Fitting a helical minibinder to ABC-three component system middle component 1

A surface that mixes hydrocarbon with charge poses a double problem: a partner must cover the greasy patches while repaying polar groups for the water they lose. ABC-three component system middle component 1, from Klebsiella pneumoniae, presented such a site, with aliphatic and aromatic side chains lying among glutamates and exposed strand backbone. All structures and binding outcomes here were predicted by computer, and none was measured.

Target sequence: MLNEFIKQAIEDHHFIKIESTSDNIHFFKKEKDALRRYIITYRTDKLEDASSINEITINNTPTELLEAPAFAKNTDLIIVFQLDKLSNYKQYEKSIFDIEENAYHFKKYVLYYSTEENQLISGKNFNNL

Starting binder, 68 residues: EREREEFLERALERERESDESFLEIAAKIAEAFPSKEDFRFARRLAEEGSHAANLLLQLARAYMILEQ

Modelled complex:
Amino acid sequence: MLNEFIKQAIEDHHFIKIESTSDNIHFFKKEKDALRRYIITYRTDKLEDASSINEITINNTPTELLEAPAFAKNTDLIIVFQLDKLSNYKQYEKSIFDIEENAYHFKKYVLYYSTEENQLISGKNFNNL
Amino acid sequence: EREREEFLERALERERESDESFLEIAAKIAEAFPSKEDFRFARRLAEEGSHAANLLLQLARAYMILEQ
Repeated sequence: MLNEFIKQAIEDHHFIKIESTSDNIHFFKKEKDALRRYIITYRTDKLEDASSINEITINNTPTELLEAPAFAKNTDLIIVFQLDKLSNYKQYEKSIFDIEENAYHFKKYVLYYSTEENQLISGKNFNNL
Repeated sequence: EREREEFLERALERERESDESFLEIAAKIAEAFPSKEDFRFARRLAEEGSHAANLLLQLARAYMILEQ
């Protein structure tokens, strides 16, 4: 659900979705004159380490993008991490920090939300939270 | 610090009471918290406050990434 709002925000910023075969990894590009910029979204409920995340995303990257000049340097990887409970964030705090500080391949960001929050979004209304 | 806390609380109240879309509110939050440090402060507030605060902050961070 939060993933759908993020996809809408990406498209609102004039990125074009690139077809891929993955259900949970999606690719977007914005190429305007000399500007080349890419977004990868990776939805997961298991937060793996940075090297595993790099491998998973690279293995699912369309050849078109892998062959693009300076693809990795022009890419932001947005990891959309679903927790059971928001209070569990503290258990993942170090892992999230380590992933976001990893400079190999992609600059990475971890956006997180709980299952309960996902249900609230799906209800079409953010009642008194 | 206090001003930003009050802004977030008002944004949450407006979301509950307004036709204003979640995306529009998130964009306004992104403009108010332009740095990674600002988001860390707002995150601590959300952990003490509500699920809506966290959702808005995460989406606002997405906007900040996209607009860089």

The first mutant was N54->H + L66->Q, both in the binder's fourth helix. N54 had hydrogen-bonded to target E117 and the Y112 backbone, while L66 lay among target A9, I10, H13, F15 and I39. In this model, the pair appeared to leave the binder far worse at binding. No reliable pose emerged. Disturbed hydrogen bonds or an amide in a greasy patch could each have been responsible.

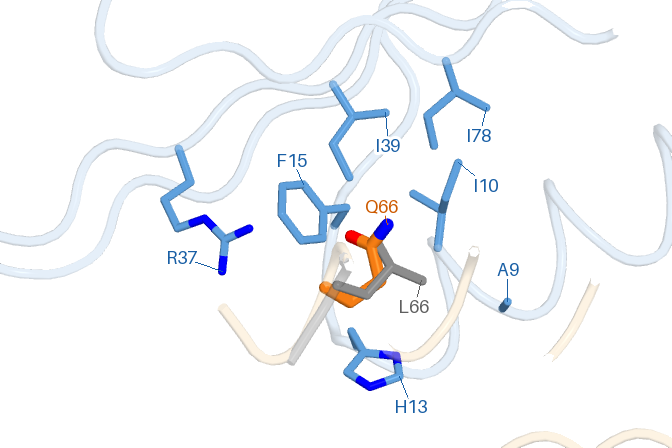
L66->Q beside target A9, I10, H13, F15 and I39, with the old side chain gray, the new one orange and target residues blue. Only one of the repeated predictions is pictured each time, with dashes for its possible hydrogen bonds; the description keeps to bonds found in a majority of the models.

E48->P altered a loop residue that had no steady contact with the target. The mutant was predicted to outperform the starting design by far and became the best design so far. The proline made no steady contact either, but the pose shifted, and binder K36 gained hydrogen bonds to the backbone of target E100 and K108. A stiffer loop may have positioned the neighboring helices more favorably.

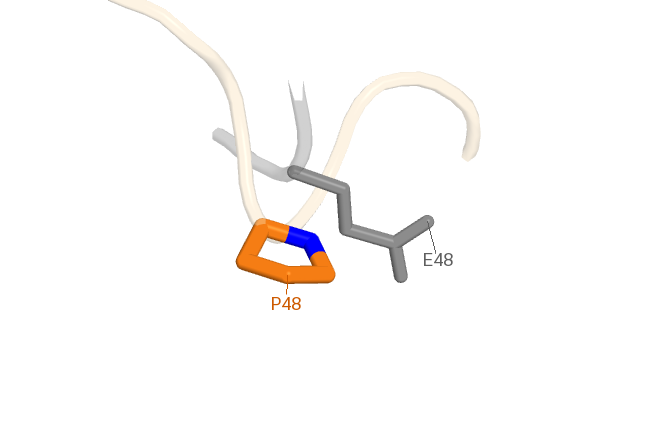
E48->P, with no target residue near enough to draw.

H51->P replaced a fourth-helix histidine that rested against target L86, E116 and E117 and hydrogen-bonded to S114 and E117. With this swap, the modelled complex was much weaker. Proline still touched both glutamates but formed no hydrogen bonds, probably a costly loss on so polar a patch.

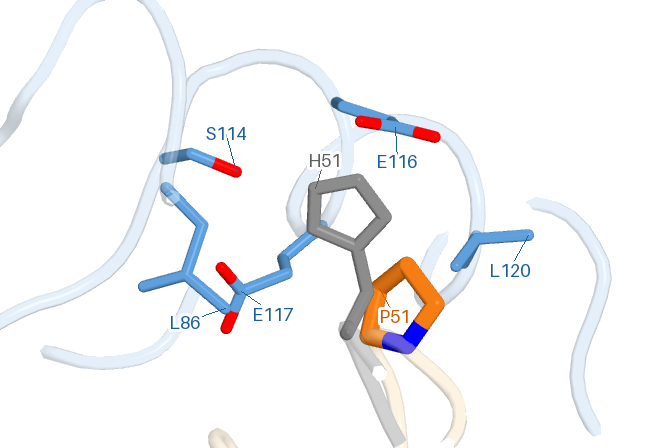
H51->P beside target L86, S114, E116 and E117.

F7->A + H51->P paired that swap with the trimming of a first-helix phenylalanine that had no steady target contact. With both in place, the binder fell far below the best design so far in predicted binding. The pose moved, and P51 only grazed target E117 and L120. The proline alone had already sufficed for a large loss.

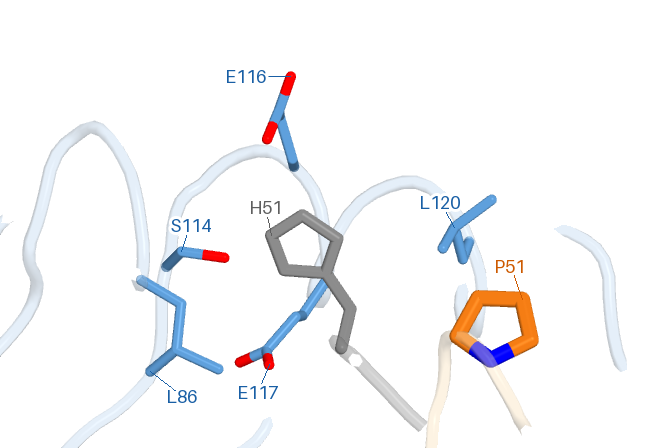
H51->P beside target S114, E116, E117 and L120.

R43->W, in the third helix, removed an arginine that lay against target Y89 and hydrogen-bonded to Y112. The prediction amounted to a large loss for binding. Tryptophan found no steady partner, presumably because its rigid ring could not follow the path of the long, flexible arginine.

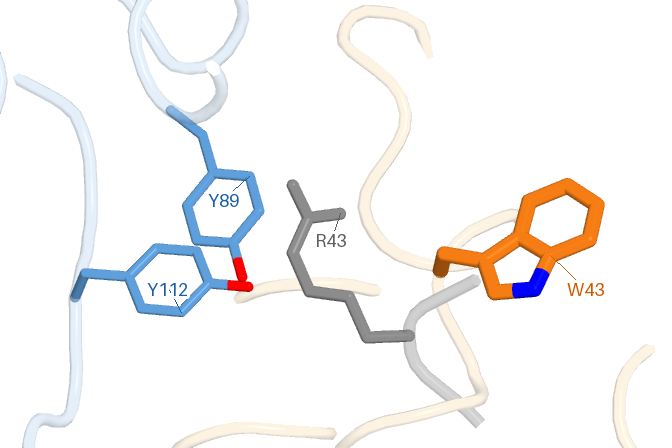
R43->W beside target Y89 and Y112.

L55->F enlarged a fourth-helix leucine that met target E117, L120 and I121. The swap neither helped nor hurt computed binding and was not kept. The ring reached target L2, F5 and F126, but binder H51 lost its hydrogen bond to target E117, so the changes may have cancelled.

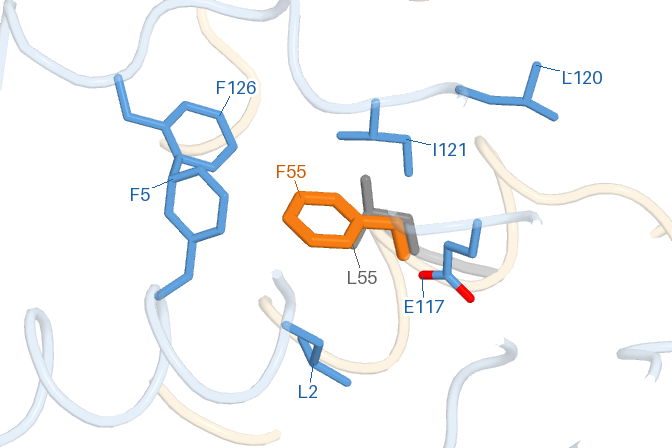
L55->F among target L2, F5, E117, L120, I121 and F126.

F22->P changed a second-helix residue that leaned on target K124 and F126. In the model, it left the binder far worse at binding. Proline retained only the F126 contact. It offered less surface and, lacking a backbone NH, may also have distorted the helix.

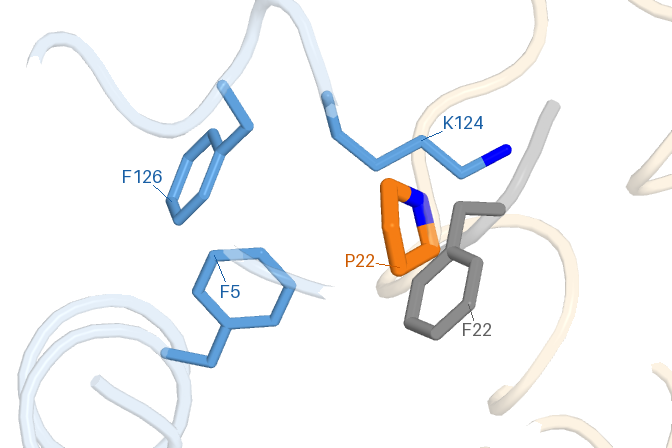
F22->P near target F5, K124 and F126, with the old binder laid onto the new pose.

H51->Y returned to the histidine bonded to target S114 and E117. The mutant was predicted to perform like the best design so far and was set aside. Tyrosine covered target L86, E116, E117 and L120 and hydrogen-bonded to E116. Unlike proline, another ring bearing a donor could apparently do the histidine's job.

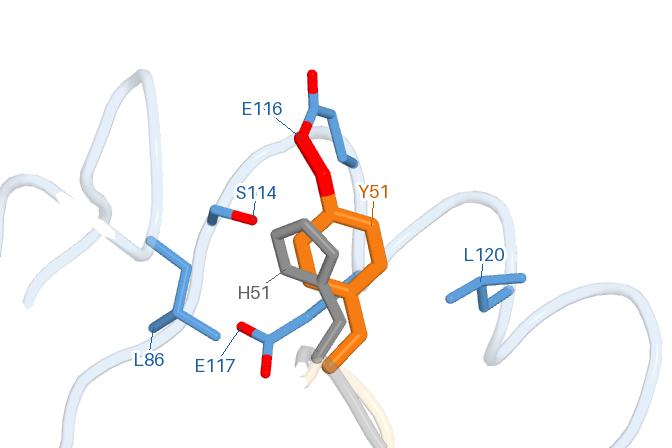
H51->Y beside target L86, E116, E117 and L120.

L66->K put a charge in place of the leucine lying against target A9, I10 and H13. Once it was introduced, the predicted complex was far weaker. The model could not settle on a pose, plausibly because stripping water from a lysine in this largely nonpolar patch cost too much.

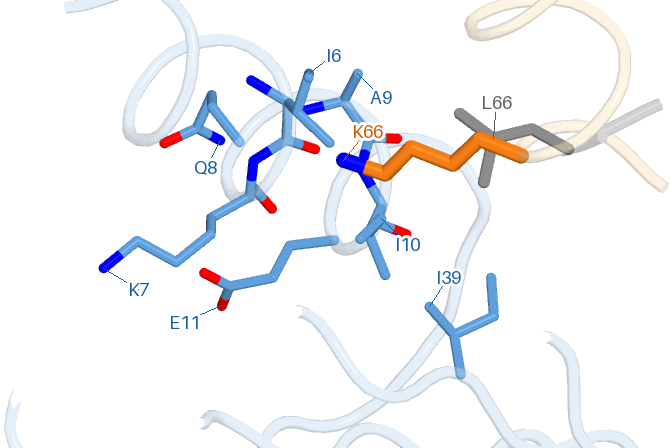
L66->K near target I6, A9, I10 and I39, with the mutant laid onto the earlier design's pose.

R40->Q + R61->Y exchanged arginines in the third and fourth helices. R40 had touched target F97 and formed salt bridges with E100 and E101, while R61 paired with E100 and touched L111. With these swaps, the binder was predicted to beat the best design so far, and both were carried forward.

Q40 kept the F97 contact and hydrogen-bonded to both glutamates. Y61 hydrogen-bonded to target E100 and lay across Y109 and L111, while binder R43 took up a salt bridge with E100. Neutral donors may have satisfied the acids with less crowding of positive charge, though neither swap was tested alone.

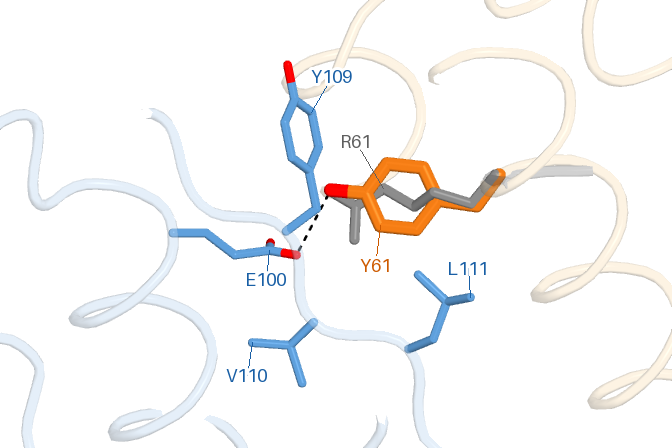
R61->Y beside target E100, Y109, V110 and L111.

L59->M varied a fourth-helix leucine that touched target F5. It proved a non-event for predicted binding and was not retained. Methionine kept F5 and reached target F126, suggesting that either aliphatic chain could serve.

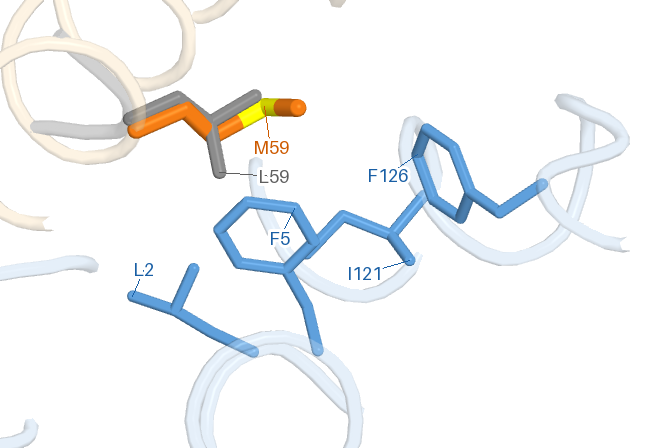
L59->M near target L2, F5, I121 and F126.

L66->Y offered an aromatic ring where leucine met target A9, I10 and H13. The swap hurt computed binding. Tyrosine kept those contacts and added target I39, but neighboring binder E67 lost its hydrogen bond to target H13. Together with the glutamine and lysine mutants, this suggested a pocket suited to a modest, wholly nonpolar side chain.

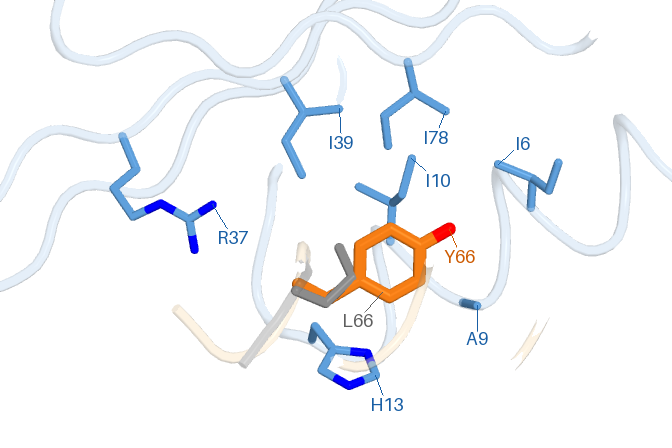
L66->Y among target A9, I10, H13, R37 and I39.

D19->W replaced a second-helix aspartate that only brushed target L129. The modelled binder appeared worse at binding. Tryptophan settled against target I121 and F126, while binder L55 lost target L120 and binder H51 its bond to target S114. The added bulk may have unsettled its neighbors.

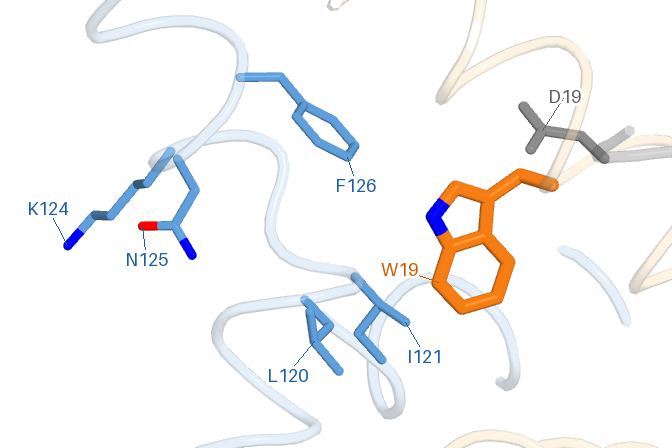
D19->W near target L120, I121, K124 and F126.

K36->Y + Y61->R altered both flanks of target E100. The third-helix lysine had bonded to the backbone of target E100 and K108, and Y61 had contacted E100, Y109 and L111. The mutant was predicted to underperform the best design so far by a wide margin. Y36 kept only a hydrogen bond to E100, R61 regained its salt bridge but missed Y109, and binder Q40 lost its contacts. The polar network seemed to have unravelled, through either swap or both.

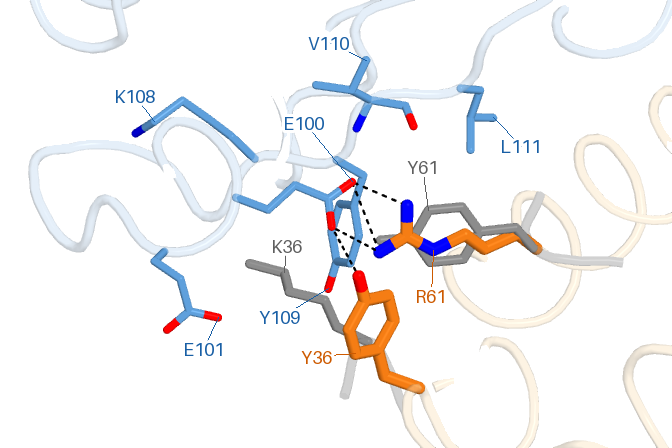
K36->Y + Y61->R beside target E100, E101, K108, Y109 and L111.

Y61->L + I65->L changed the same tyrosine along with a fourth-helix isoleucine lying against target D76, I78 and Y109. The complex was computed to be much weaker. L65 preserved the isoleucine's contacts, whereas L61 held only target L111. Loss of the phenol was therefore the likelier cause, though it was not isolated.

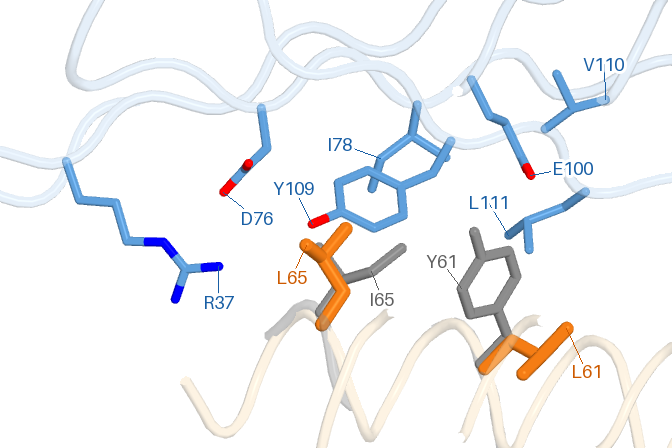
Y61->L + I65->L beside target D76, I78, E100, Y109 and L111.

Q40->L + Q68->Y removed amides that hydrogen-bonded to the target, Q40 with E100 and E101, and the terminal Q68 with Y109. So altered, the binder trailed the best design so far in predicted binding. L40 merely skimmed the glutamates and Y68 grazed target R37. The hydrogen bonds had apparently been given up for little nonpolar contact in return.

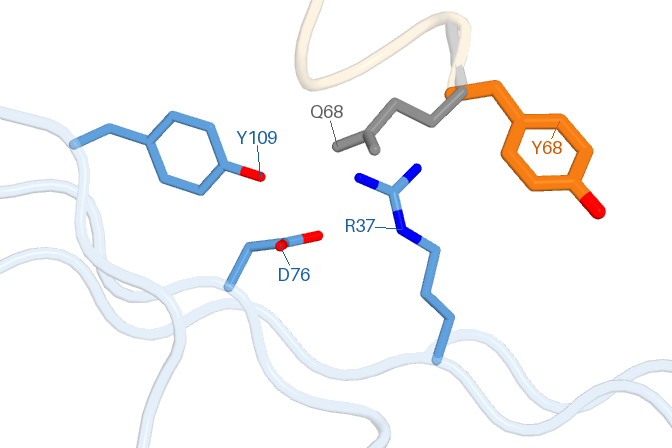
Q68->Y near target R37, D76 and Y109.

S50->Y + Y61->R changed a loop serine that scarcely reached target L86, together with the tyrosine spanning target E100, Y109 and L111. The predicted result was a large loss for binding. Y50 found no steady contact, R61 paired with E100 but missed Y109, and binder K36 traded its bonds to target backbone for a salt bridge with E100. Every mutant that gave up Y61 had fared much worse, hinting at its importance, although each carried a second swap.

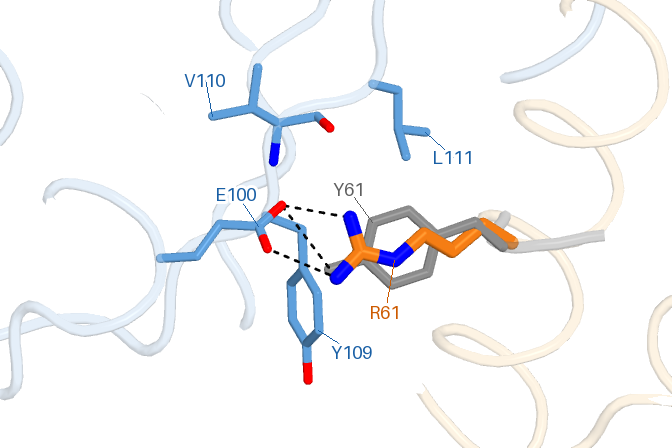
Y61->R beside target E100, Y109, V110 and L111.

The best design overall carried R40->Q + E48->P + R61->Y. It was predicted to bind far better than the start, with a confidently modelled interface.

Final sequence: EREREEFLERALERERESDESFLEIAAKIAEAFPSKEDFQFARRLAEPGSHAANLLLQLAYAYMILEQ

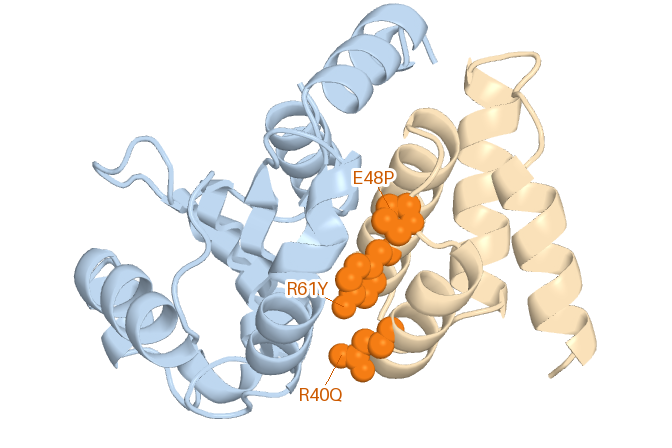
The final complex, with the target pale blue, the binder pale orange and the changed side chains as orange spheres.

The predictions favored an interface carried by the binder's fourth helix: leucine at 66 against target A9, I10 and H13, nonpolar side chains at 55 and 59, and a hydrogen-bonding ring at 51 beside target E116 and E117. Binder N54 and Q58 bonded to the target's Y112 backbone, and I65 covered target I78 and Y109. Around target E100, the preferred set was binder K36, Q40, R43 and Y61, mixing flexible cations with neutral donors. Binder F22 supplied aromatic cover near target K124, and proline suited the loop at 48, where it finally rested against target L86 and Y89.

The predictions disfavored proline at helical positions 22 and 51, charge or a bulky polar ring at 66, and tryptophan at 19 or 43. Extra nonpolar contact did not by itself improve predicted binding, particularly where hydrogen bonds were lost along the way.